# Mutating a nanobody against a bacterial SCP2 domain

The starting design is a 119-residue nanobody facing a largely helical patch on an SCP2 domain-containing protein from an unclassified bacterium. All structures and outcomes here come from computational prediction, and real binding may differ.

Target: MADLSNVKMEELVKGLSKIAKKDVEGKYSFDVTVFDDAGNESLKCGIVFDNGAVEVRDGESGEDDAVLFHIKKGGVETMKAMQIDGLEAAMRFMFDGSIYTTNPAGAEKWFQIFELGEAALEKALS

Starting nanobody: QVQLVESGGGLVQAGGTLKLSCAASGSISSLNAMAWYRQAPGKQRELVASILNFGSTYYADSVKGRFTISKDNAENTLYLRMNSLKPEDTAVYYCKALKLFPDPREDYWGQGTQVTVSS

Here is the predicted structure of the unmutated complex.
């Protein structure tokens, strides 16, 4: 049983493959950067979803059409909230400046290709 | 520059309906998203509803099923239709628009319109 109150971002990212929807077709790539409170990068990775398979790459995905996705405030807690509440949380965080993207339509795809909710988050962390 | 002008606020009895409008003008072709916020006396400004250029919407739990956000792209006007109004909906309602890039993003706010719901 995963401890949702003490989640590390690296563990969440590595667990994304466990909650990737296997029946969703297509390739979707994301360049994720997480900032700490001082404004420094605390994690930078590329995430490639390819017909249900997930690969995590250090730094950037290397994909030309990758969606830029920055977590500017709240770090892992912001990410947890989005994985639990989906687009509702993401919209709130975008409007208050906690997250940033140059491609909101592309970023929405994240919430269509991964399972959401507390149970899914526990699965990703298990 | 983007200018946002709200209208449609007023006094209404509990259970009533209001429709707020927010007319956007200026350099509006670069806007990515629009939203309604509200601020009750002594409280922080909170997001009520939002809409992306591509049609996705969000609603705060307190207003789901009662409020509807929509946008008329031909008139560049954002709407908030508020049904089944409650005294706790009493607040100044603000229109917000975002230009998300280039970084840093630009936030534009309207002046606000007062909504008062009496019991």
């Amino acid at each position: 049983m995963a401890d949702l109150s003490n989640v590390k971002m690296e563990e969440l990212v590595k667990g994304l493959s466990k909650i990737a929807k296997k029946d969703v077709e297509g390739k979707y790539s994301f360049d994720v950067t997480v900032f700490d409170d001082a404004g420094n990068e605390s994690l930078k990775c590329g995430i490639v979803f390819d017909n249900g398979a997930v690969e995590v790459r250090d730094g950037e995905s290397g994909e030309d059409d990758a969606v830029l996705f920055h977590i500017k405030k709240g770090g892992v807690e912001t990410m947890k909230a989005m994985q639990i509440d989906g687009l509702e949380a993401a919209m709130r965080f975008m409007f208050d400046g906690s997250i940033y993207t140059t491609n909101p339509a592309g970023a929405e795809k994240w919430f269509q290709i991964f399972e959401l909710g507390e149970a899914a988050l526990e699965k990703a962390l298990s | 520059q983007v200018q946002l002008v709200e209208s449609g606020g007023g006094l209404v009895q509990a259970g009533g309906t209001l429709k707020l409008s927010c007319a956007a003008s200026g350099s509006i072709s670069s806007l990515n998203a629009m939203a309604w916020y509200r601020q009750a006396p002594g409280k922080q400004r909170e997001l009520v509803a939002s809409i992306l250029n591509f049609g996705s919407t969000y609603y705060a739990d307190s207003v789901k099923g009662r409020f509807t956000i929509s946008k008329d792209n031909a008139e560049n006007t954002l709407y908030l239709r508020m049904n089944s109004l409650k005294p706790e909906d009493t607040a100044v309602y603000y229109c917000k628009a975002l230009k998300l890039f280039p970084d840093p993003r630009e936030d534009y706010w309207g002046q606000g319109t007062q909504v008062t719901v009496s019991s």

Numbering runs sequentially along each chain, without an antibody scheme. The nanobody surrounds the target's Phe95 with Ala33, Ala35, Tyr37, Ser50 and Leu98. Its CDR2 loop lies against the target's Glu88, Met91, Met94, Pro104, Ala105 and Glu108, while CDR3 reaches the target loop around Tyr100. The nanobody's Lys96 and Arg105 hydrogen-bond to the target backbone at Phe95, and Arg105 also at Met94.

Mutated residues always belong to the nanobody. Each variant is built on and compared with the template, the best design so far.

## Phe101 to Gly

Phe101, in CDR3, rests on the target's Thr102. Is binding lower or higher after Phe101 to Gly?

Prediction: Higher, and this variant becomes the template. Gly101 only grazes the target's Tyr100 and Thr102, and the nanobody's Leu52 loses touch with the target's Glu108. The contacts do not explain the gain, though glycine may let the loop bend more comfortably.

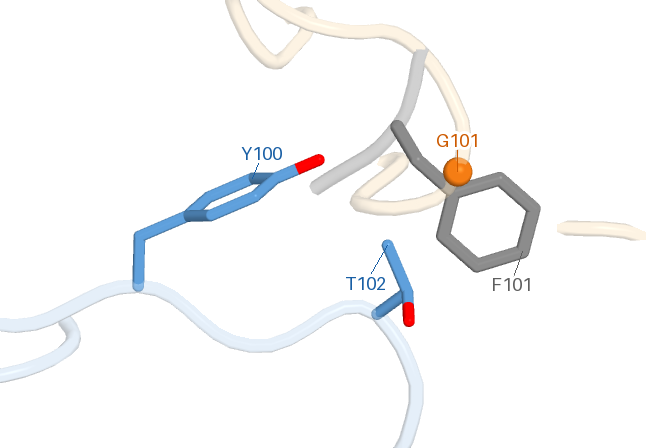
Phe101 to Gly beside the target's Tyr100 and Thr102, with the old side chain gray, the new residue orange and the target blue. Only one of the repeated predictions is pictured each time, with dashes for its possible hydrogen bonds; the text counts only contacts that most of the models share.

## Ala33 to Gly and Leu100 to Phe

Ala33, in CDR1, touches the target's Phe95. Leu100, in CDR3, meets the target's Pro104 and bonds through its backbone to the target's Tyr100. Would you expect these mutations to help engagement?

Prediction: No, they should hinder it, so the template stands. Gly33 keeps little contact with Phe95. Phe100 spreads across the target's Met94, Tyr100 and Pro104 but lacks the backbone bond. Either loss might matter, and the two cannot be separated here.

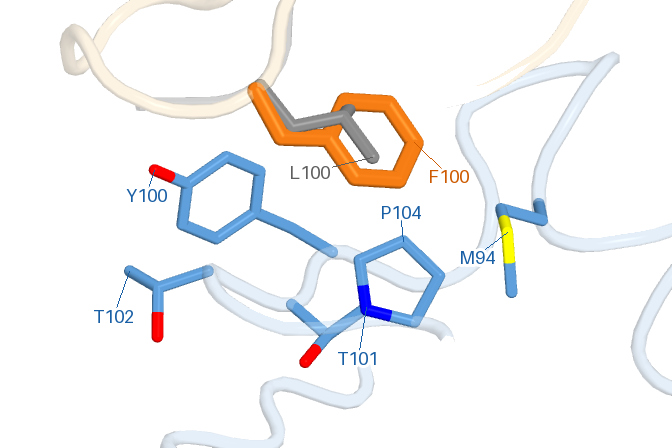
Leu100 to Phe among the target's Met94, Tyr100, Thr101, Thr102 and Pro104.

## Asn32 to Ser

Asn32, in CDR1, has no lasting contact with the target. How does serine alter recognition?

Prediction: Recognition is essentially unchanged, and the template stays. Ser32 makes no lasting contact either. Elsewhere, the nanobody's Leu100 trades its backbone bond to the target's Tyr100 for packing, apparently at little cost.

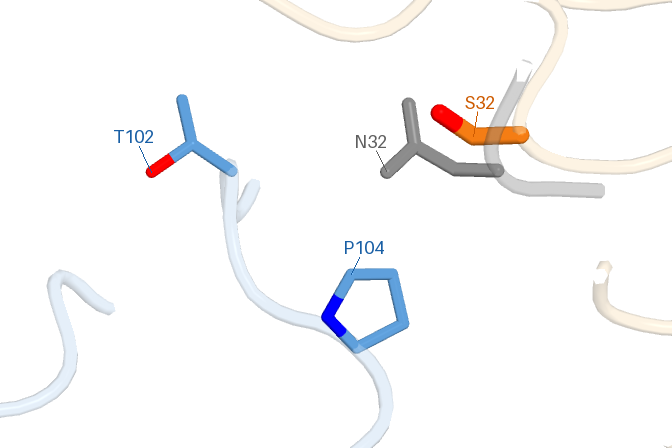
Asn32 to Ser near the target's Thr102 and Pro104.

## Leu100 to Ala and Gly101 to Tyr

In CDR3, Leu100 contacts the target's Tyr100 and Pro104, while Gly101 skims the target's Tyr100 and Thr102. Do these mutations do anything to binding?

Prediction: Yes, they weaken it greatly and are discarded. The nanobody can no longer be placed reliably. Alanine may leave a hydrophobic gap, or tyrosine may constrain the loop, although the starting design accommodates a ring at 101.

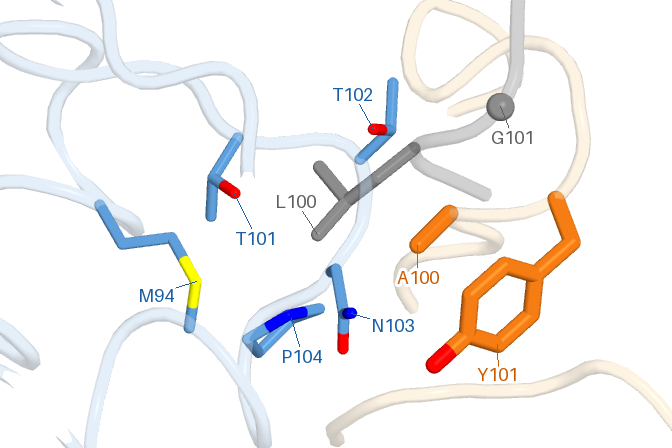
Leu100 to Ala and Gly101 to Tyr, with the target's Met94 and Thr101 through Pro104.

## Asn53 to Ser

Asn53, in CDR2, makes no consistent target contact. Does serine give a better, worse or equivalent binder?

Prediction: Equivalent, so Asn53 stays. Serine also remains clear of the target, which probably makes this exchange of small polar groups unimportant.

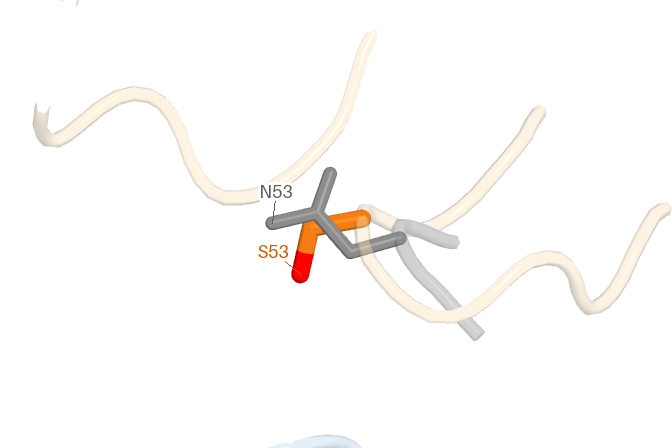
Asn53 to Ser, with no target residue close enough to draw.

## Leu52 to Tyr

Leu52, in CDR2, nestles against the target's Met91, Met94 and Pro104. Would tyrosine help or hurt the interaction?

Prediction: It hurts badly, and leucine stays. No dependable binding arrangement emerges. A long, rigid ring with a polar tip probably cannot fit the nonpolar space that leucine fills.

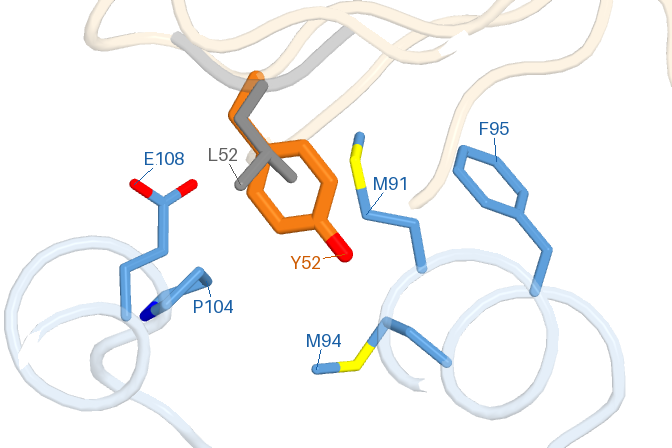
Leu52 to Tyr among the target's Met91, Met94, Phe95, Pro104 and Glu108.

## Tyr58 to Asp, Leu100 to Phe and Pro104 to Glu

Tyr58, in CDR2, lies on the target's Glu88, Met91 and Arg92. In CDR3, Leu100 contacts the target's Tyr100 and Pro104, while the nanobody's own Pro104 has no regular partner. Is binding lower or higher after these mutations?

Prediction: Higher, and all three enter the template. Asp58 keeps the same neighbours and forms a salt bridge with Arg92, despite the like charge of Glu88 nearby. The backbone of the nanobody's Tyr59 also bonds to Arg92. Phe100 covers the target's Met94, Tyr100 and Pro104, and Glu104 makes a backbone hydrogen bond to that tyrosine. Any of these could contribute.

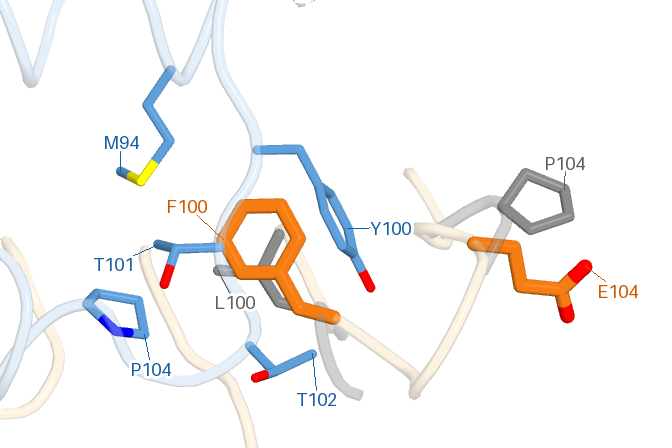
Leu100 to Phe and Pro104 to Glu, with the target's Met94, Tyr100, Thr101, Thr102 and Pro104.

## Leu98 to Tyr, Gly101 to Val and Asp103 to Glu

All three lie in CDR3. Leu98 presses on the target's Phe95, Gly101 now bonds through its backbone to the target's Tyr100, and Asp103 brushes that tyrosine. Should these mutations help engagement?

Prediction: No, they should hinder it severely, so none is kept. The model finds no trustworthy placement. Tyrosine could crowd Phe95, or branched valine could distort the loop, but no single mutation can be blamed.

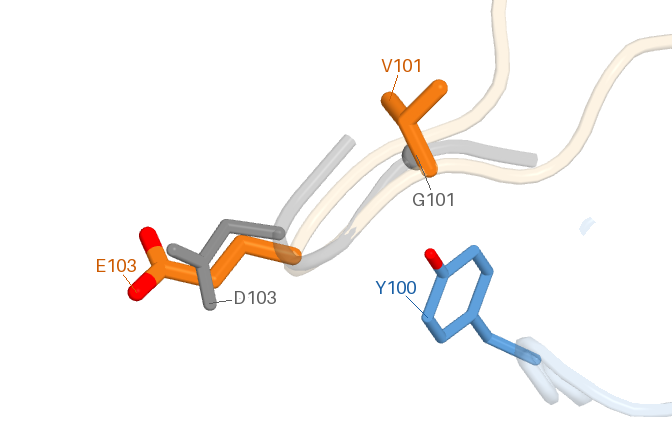
Gly101 to Val and Asp103 to Glu beside the target's Tyr100.

## Glu104 to Arg

Glu104, in CDR3, makes a backbone hydrogen bond to the target's Tyr100. How does reversing its charge alter recognition?

Prediction: Recognition is about the same, and Glu104 remains. Arg104 makes the same bond. Because that bond uses the main chain, the side chain's charge seems to matter little.

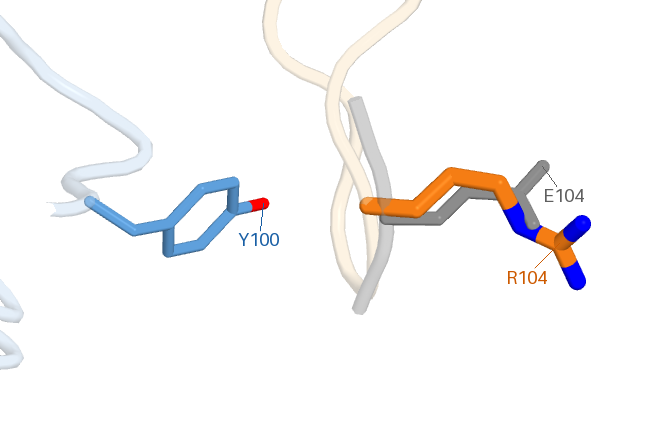
Glu104 to Arg beside the target's Tyr100.

## Asp58 to Tyr and Phe100 to Ala

Asp58 pairs with the target's Arg92, and Phe100 covers the target's Met94, Tyr100 and Pro104. Do these mutations affect binding?

Prediction: Yes, they weaken it sharply, and the template stands. The complex has no reliable arrangement. Earlier templates accommodate Tyr58, whereas both variants with Ala100 lose their placement. This suggests that position 100 needs bulk, although alanine is never tested alone.

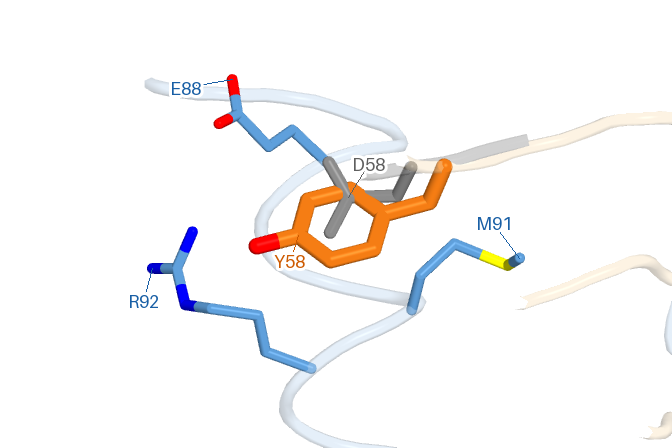
Asp58 to Tyr beside the target's Glu88, Met91 and Arg92.

## Leu52 to Ile

In this template, Leu52 sits against the target's Met91 and Met94. Does its isomer make a better, worse or equivalent binder?

Prediction: Worse, so leucine remains. Ile52 touches the target's Leu87 and Met91 but loses Met94. Isoleucine branches closer to the backbone, so this result and the tyrosine one suggest that shape matters as well as hydrophobicity.

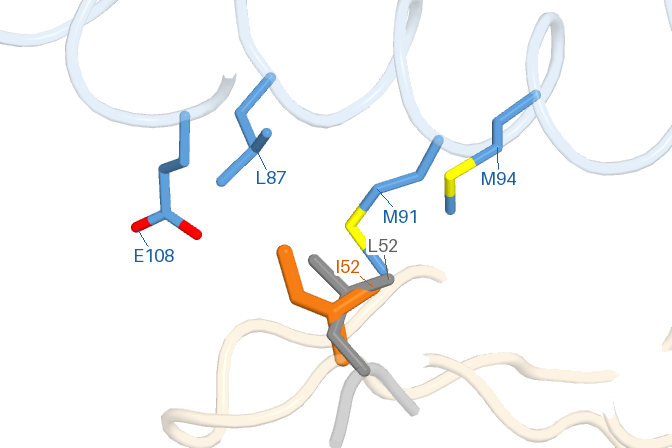
Leu52 to Ile among the target's Leu87, Met91, Met94 and Glu108.

## Asn32 to Ser and Ala33 to Gly

In CDR1, Asn32 now touches the target's Pro104, and Ala33 touches its Phe95. Would shrinking both help or hurt?

Prediction: It helps, and both join the template. Each contact becomes faint, but the nanobody's Leu98 gains the target's Met94, and its Pro102 gains a backbone bond to the target's Tyr100. A smaller CDR1 may let CDR3 settle better. On an earlier template Ser32 is neutral and Gly33 belongs to a losing pair, so the benefit may depend on context.

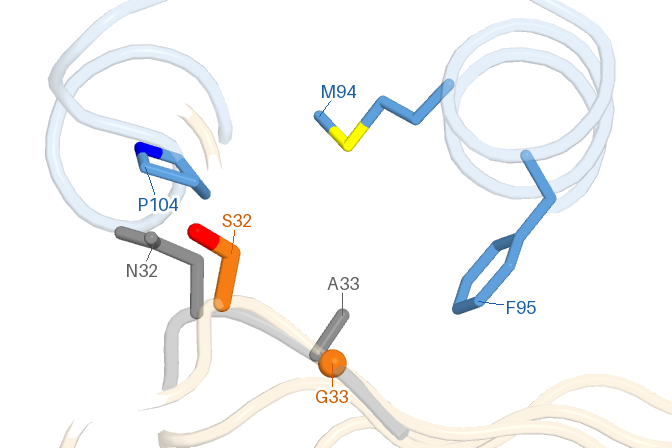
Asn32 to Ser and Ala33 to Gly, with the target's Met94, Phe95 and Pro104.

## Asp103 to Phe and Arg105 to Leu

In CDR3, the backbone of Asp103 bonds to the target's Tyr100, and Arg105 bonds to the target backbone at Met94 and Phe95. Is binding lower or higher after these mutations?

Prediction: Much lower, and neither is kept. Phe103 preserves its backbone bond, but Leu105 merely grazes the target's Tyr100. Leucine's side chain cannot donate hydrogen bonds to the carbonyls near the helix end. That is the likelier cause, though Phe103 may contribute.

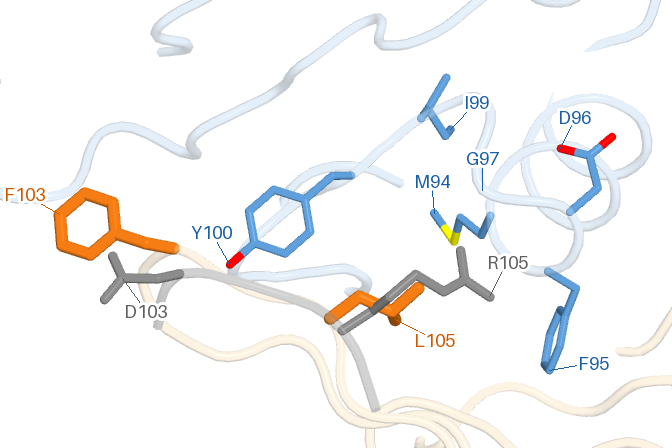
Asp103 to Phe and Arg105 to Leu, with the target's Met94 through Gly97, Ile99 and Tyr100.

## Lys99 to Arg

Lys99, in CDR3, has no persistent partner on the target. Would you expect arginine to help engagement?

Prediction: No, engagement seems unaffected, and Lys99 stays. Arginine keeps the positive charge and likewise finds no partner.

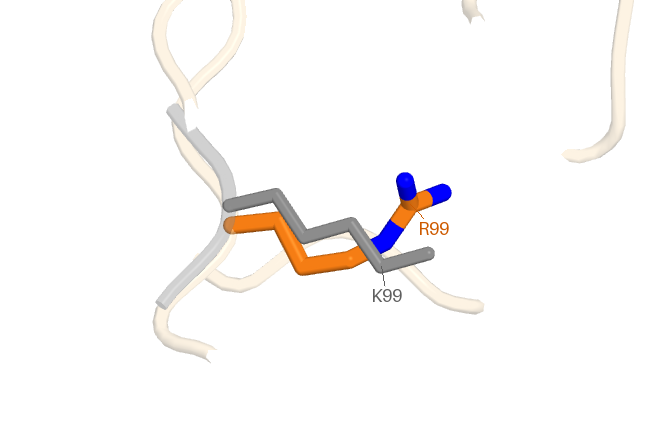
Lys99 to Arg, with no target residue near enough to show.

## Glu106 to Leu

Glu106, also in CDR3, makes no sustained target contact. How does leucine alter recognition?

Prediction: Recognition hardly changes, so the template stands. Leu106 also stays off the target, and its hydrophobic surface presumably has nothing there to bury against.

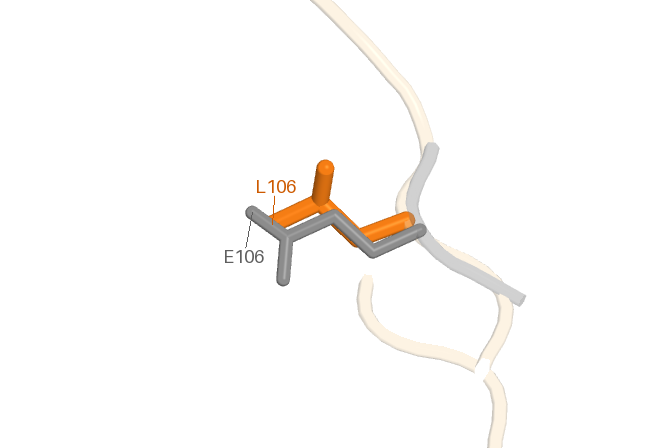
Glu106 to Leu, with no target residue within drawing range.

## Asp58 to Leu

Asp58 lies against the target's Glu88, Met91 and Arg92, forming a salt bridge with the last. Does leucine do anything to binding?

Prediction: Yes, it weakens it, and Asp58 stays. Leu58 touches the same residues but cannot form the bridge. The nanobody's Leu47 and Tyr59 also lose their hold on Arg92. The charge pair appears to position that arginine, outweighing any repulsion from Glu88.

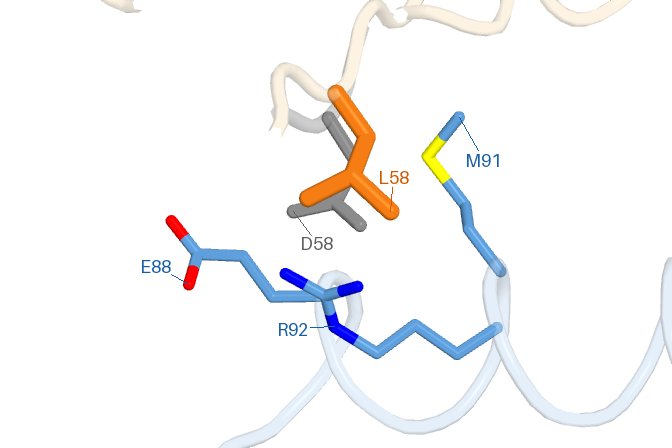
Asp58 to Leu beside the target's Glu88, Met91 and Arg92.

## Phe54 to Gly

Phe54, in CDR2, leans on the target's Ala105. Does glycine give a better, worse or equivalent binder?

Prediction: Better, and it enters the template. Gly54 has no lasting target contact, but the nanobody's Leu52 regains the target's Glu108. Removing the ring may let CDR2 seat more closely.

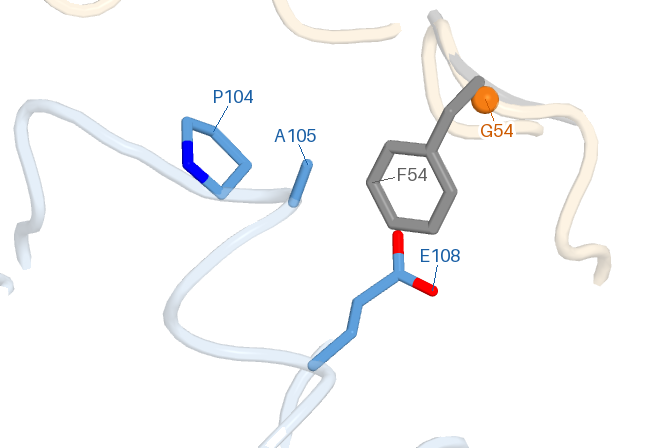
Phe54 to Gly near the target's Pro104, Ala105 and Glu108.

## The resulting design

This last template is the best overall, with a confidently modelled interface and much better predicted binding than the start. It carries Asn32 to Ser, Ala33 to Gly, Phe54 to Gly, Tyr58 to Asp, Leu100 to Phe, Phe101 to Gly and Pro104 to Glu.

Final nanobody: QVQLVESGGGLVQAGGTLKLSCAASGSISSLSGMAWYRQAPGKQRELVASILNGGSTDYADSVKGRFTISKDNAENTLYLRMNSLKPEDTAVYYCKALKFGPDEREDYWGQGTQVTVSS

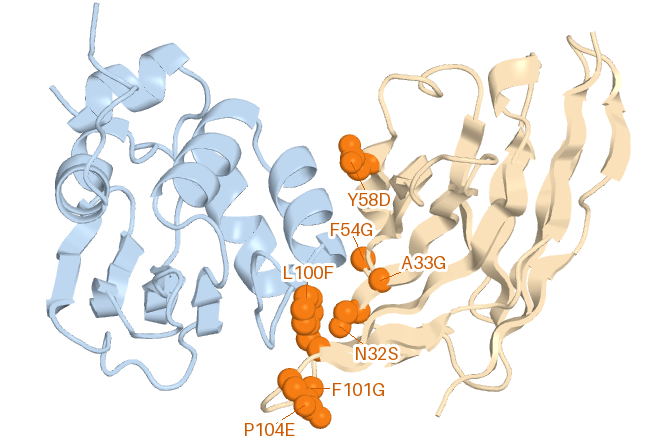
The final complex, with the target pale blue, the nanobody pale orange and side chains that differ from the start as orange spheres.

## What this target wants

The predictions favor a close-fitting hydrophobic core. Nanobody Leu52 suits the target's Met91 and Met94, while Ala35, Ser50 and Leu98 enclose the target's Phe95. A large nonpolar residue at nanobody position 100, finally phenylalanine, covers the target's Met94, Tyr100 and Pro104.

Around this core, they favor Asp58 opposite the target's Arg92 and Arg105 bonding to the target backbone. The nanobody's Lys96 and Ser56, never varied, add hydrogen bonds to the target's Phe95 backbone and Glu108, respectively. Glycine is favored at nanobody positions 54 and 101, as is the small Ser32 and Gly33 pair in the later template. The substitutions tried at 53, 99 and 106, and the charge reversal at 104, matter little.

The predictions argue against tyrosine or isoleucine at nanobody position 52 and leucine at 58. With less certainty, because these come with other mutations, they also discourage alanine at 100, tyrosine at 98 and leucine at 105.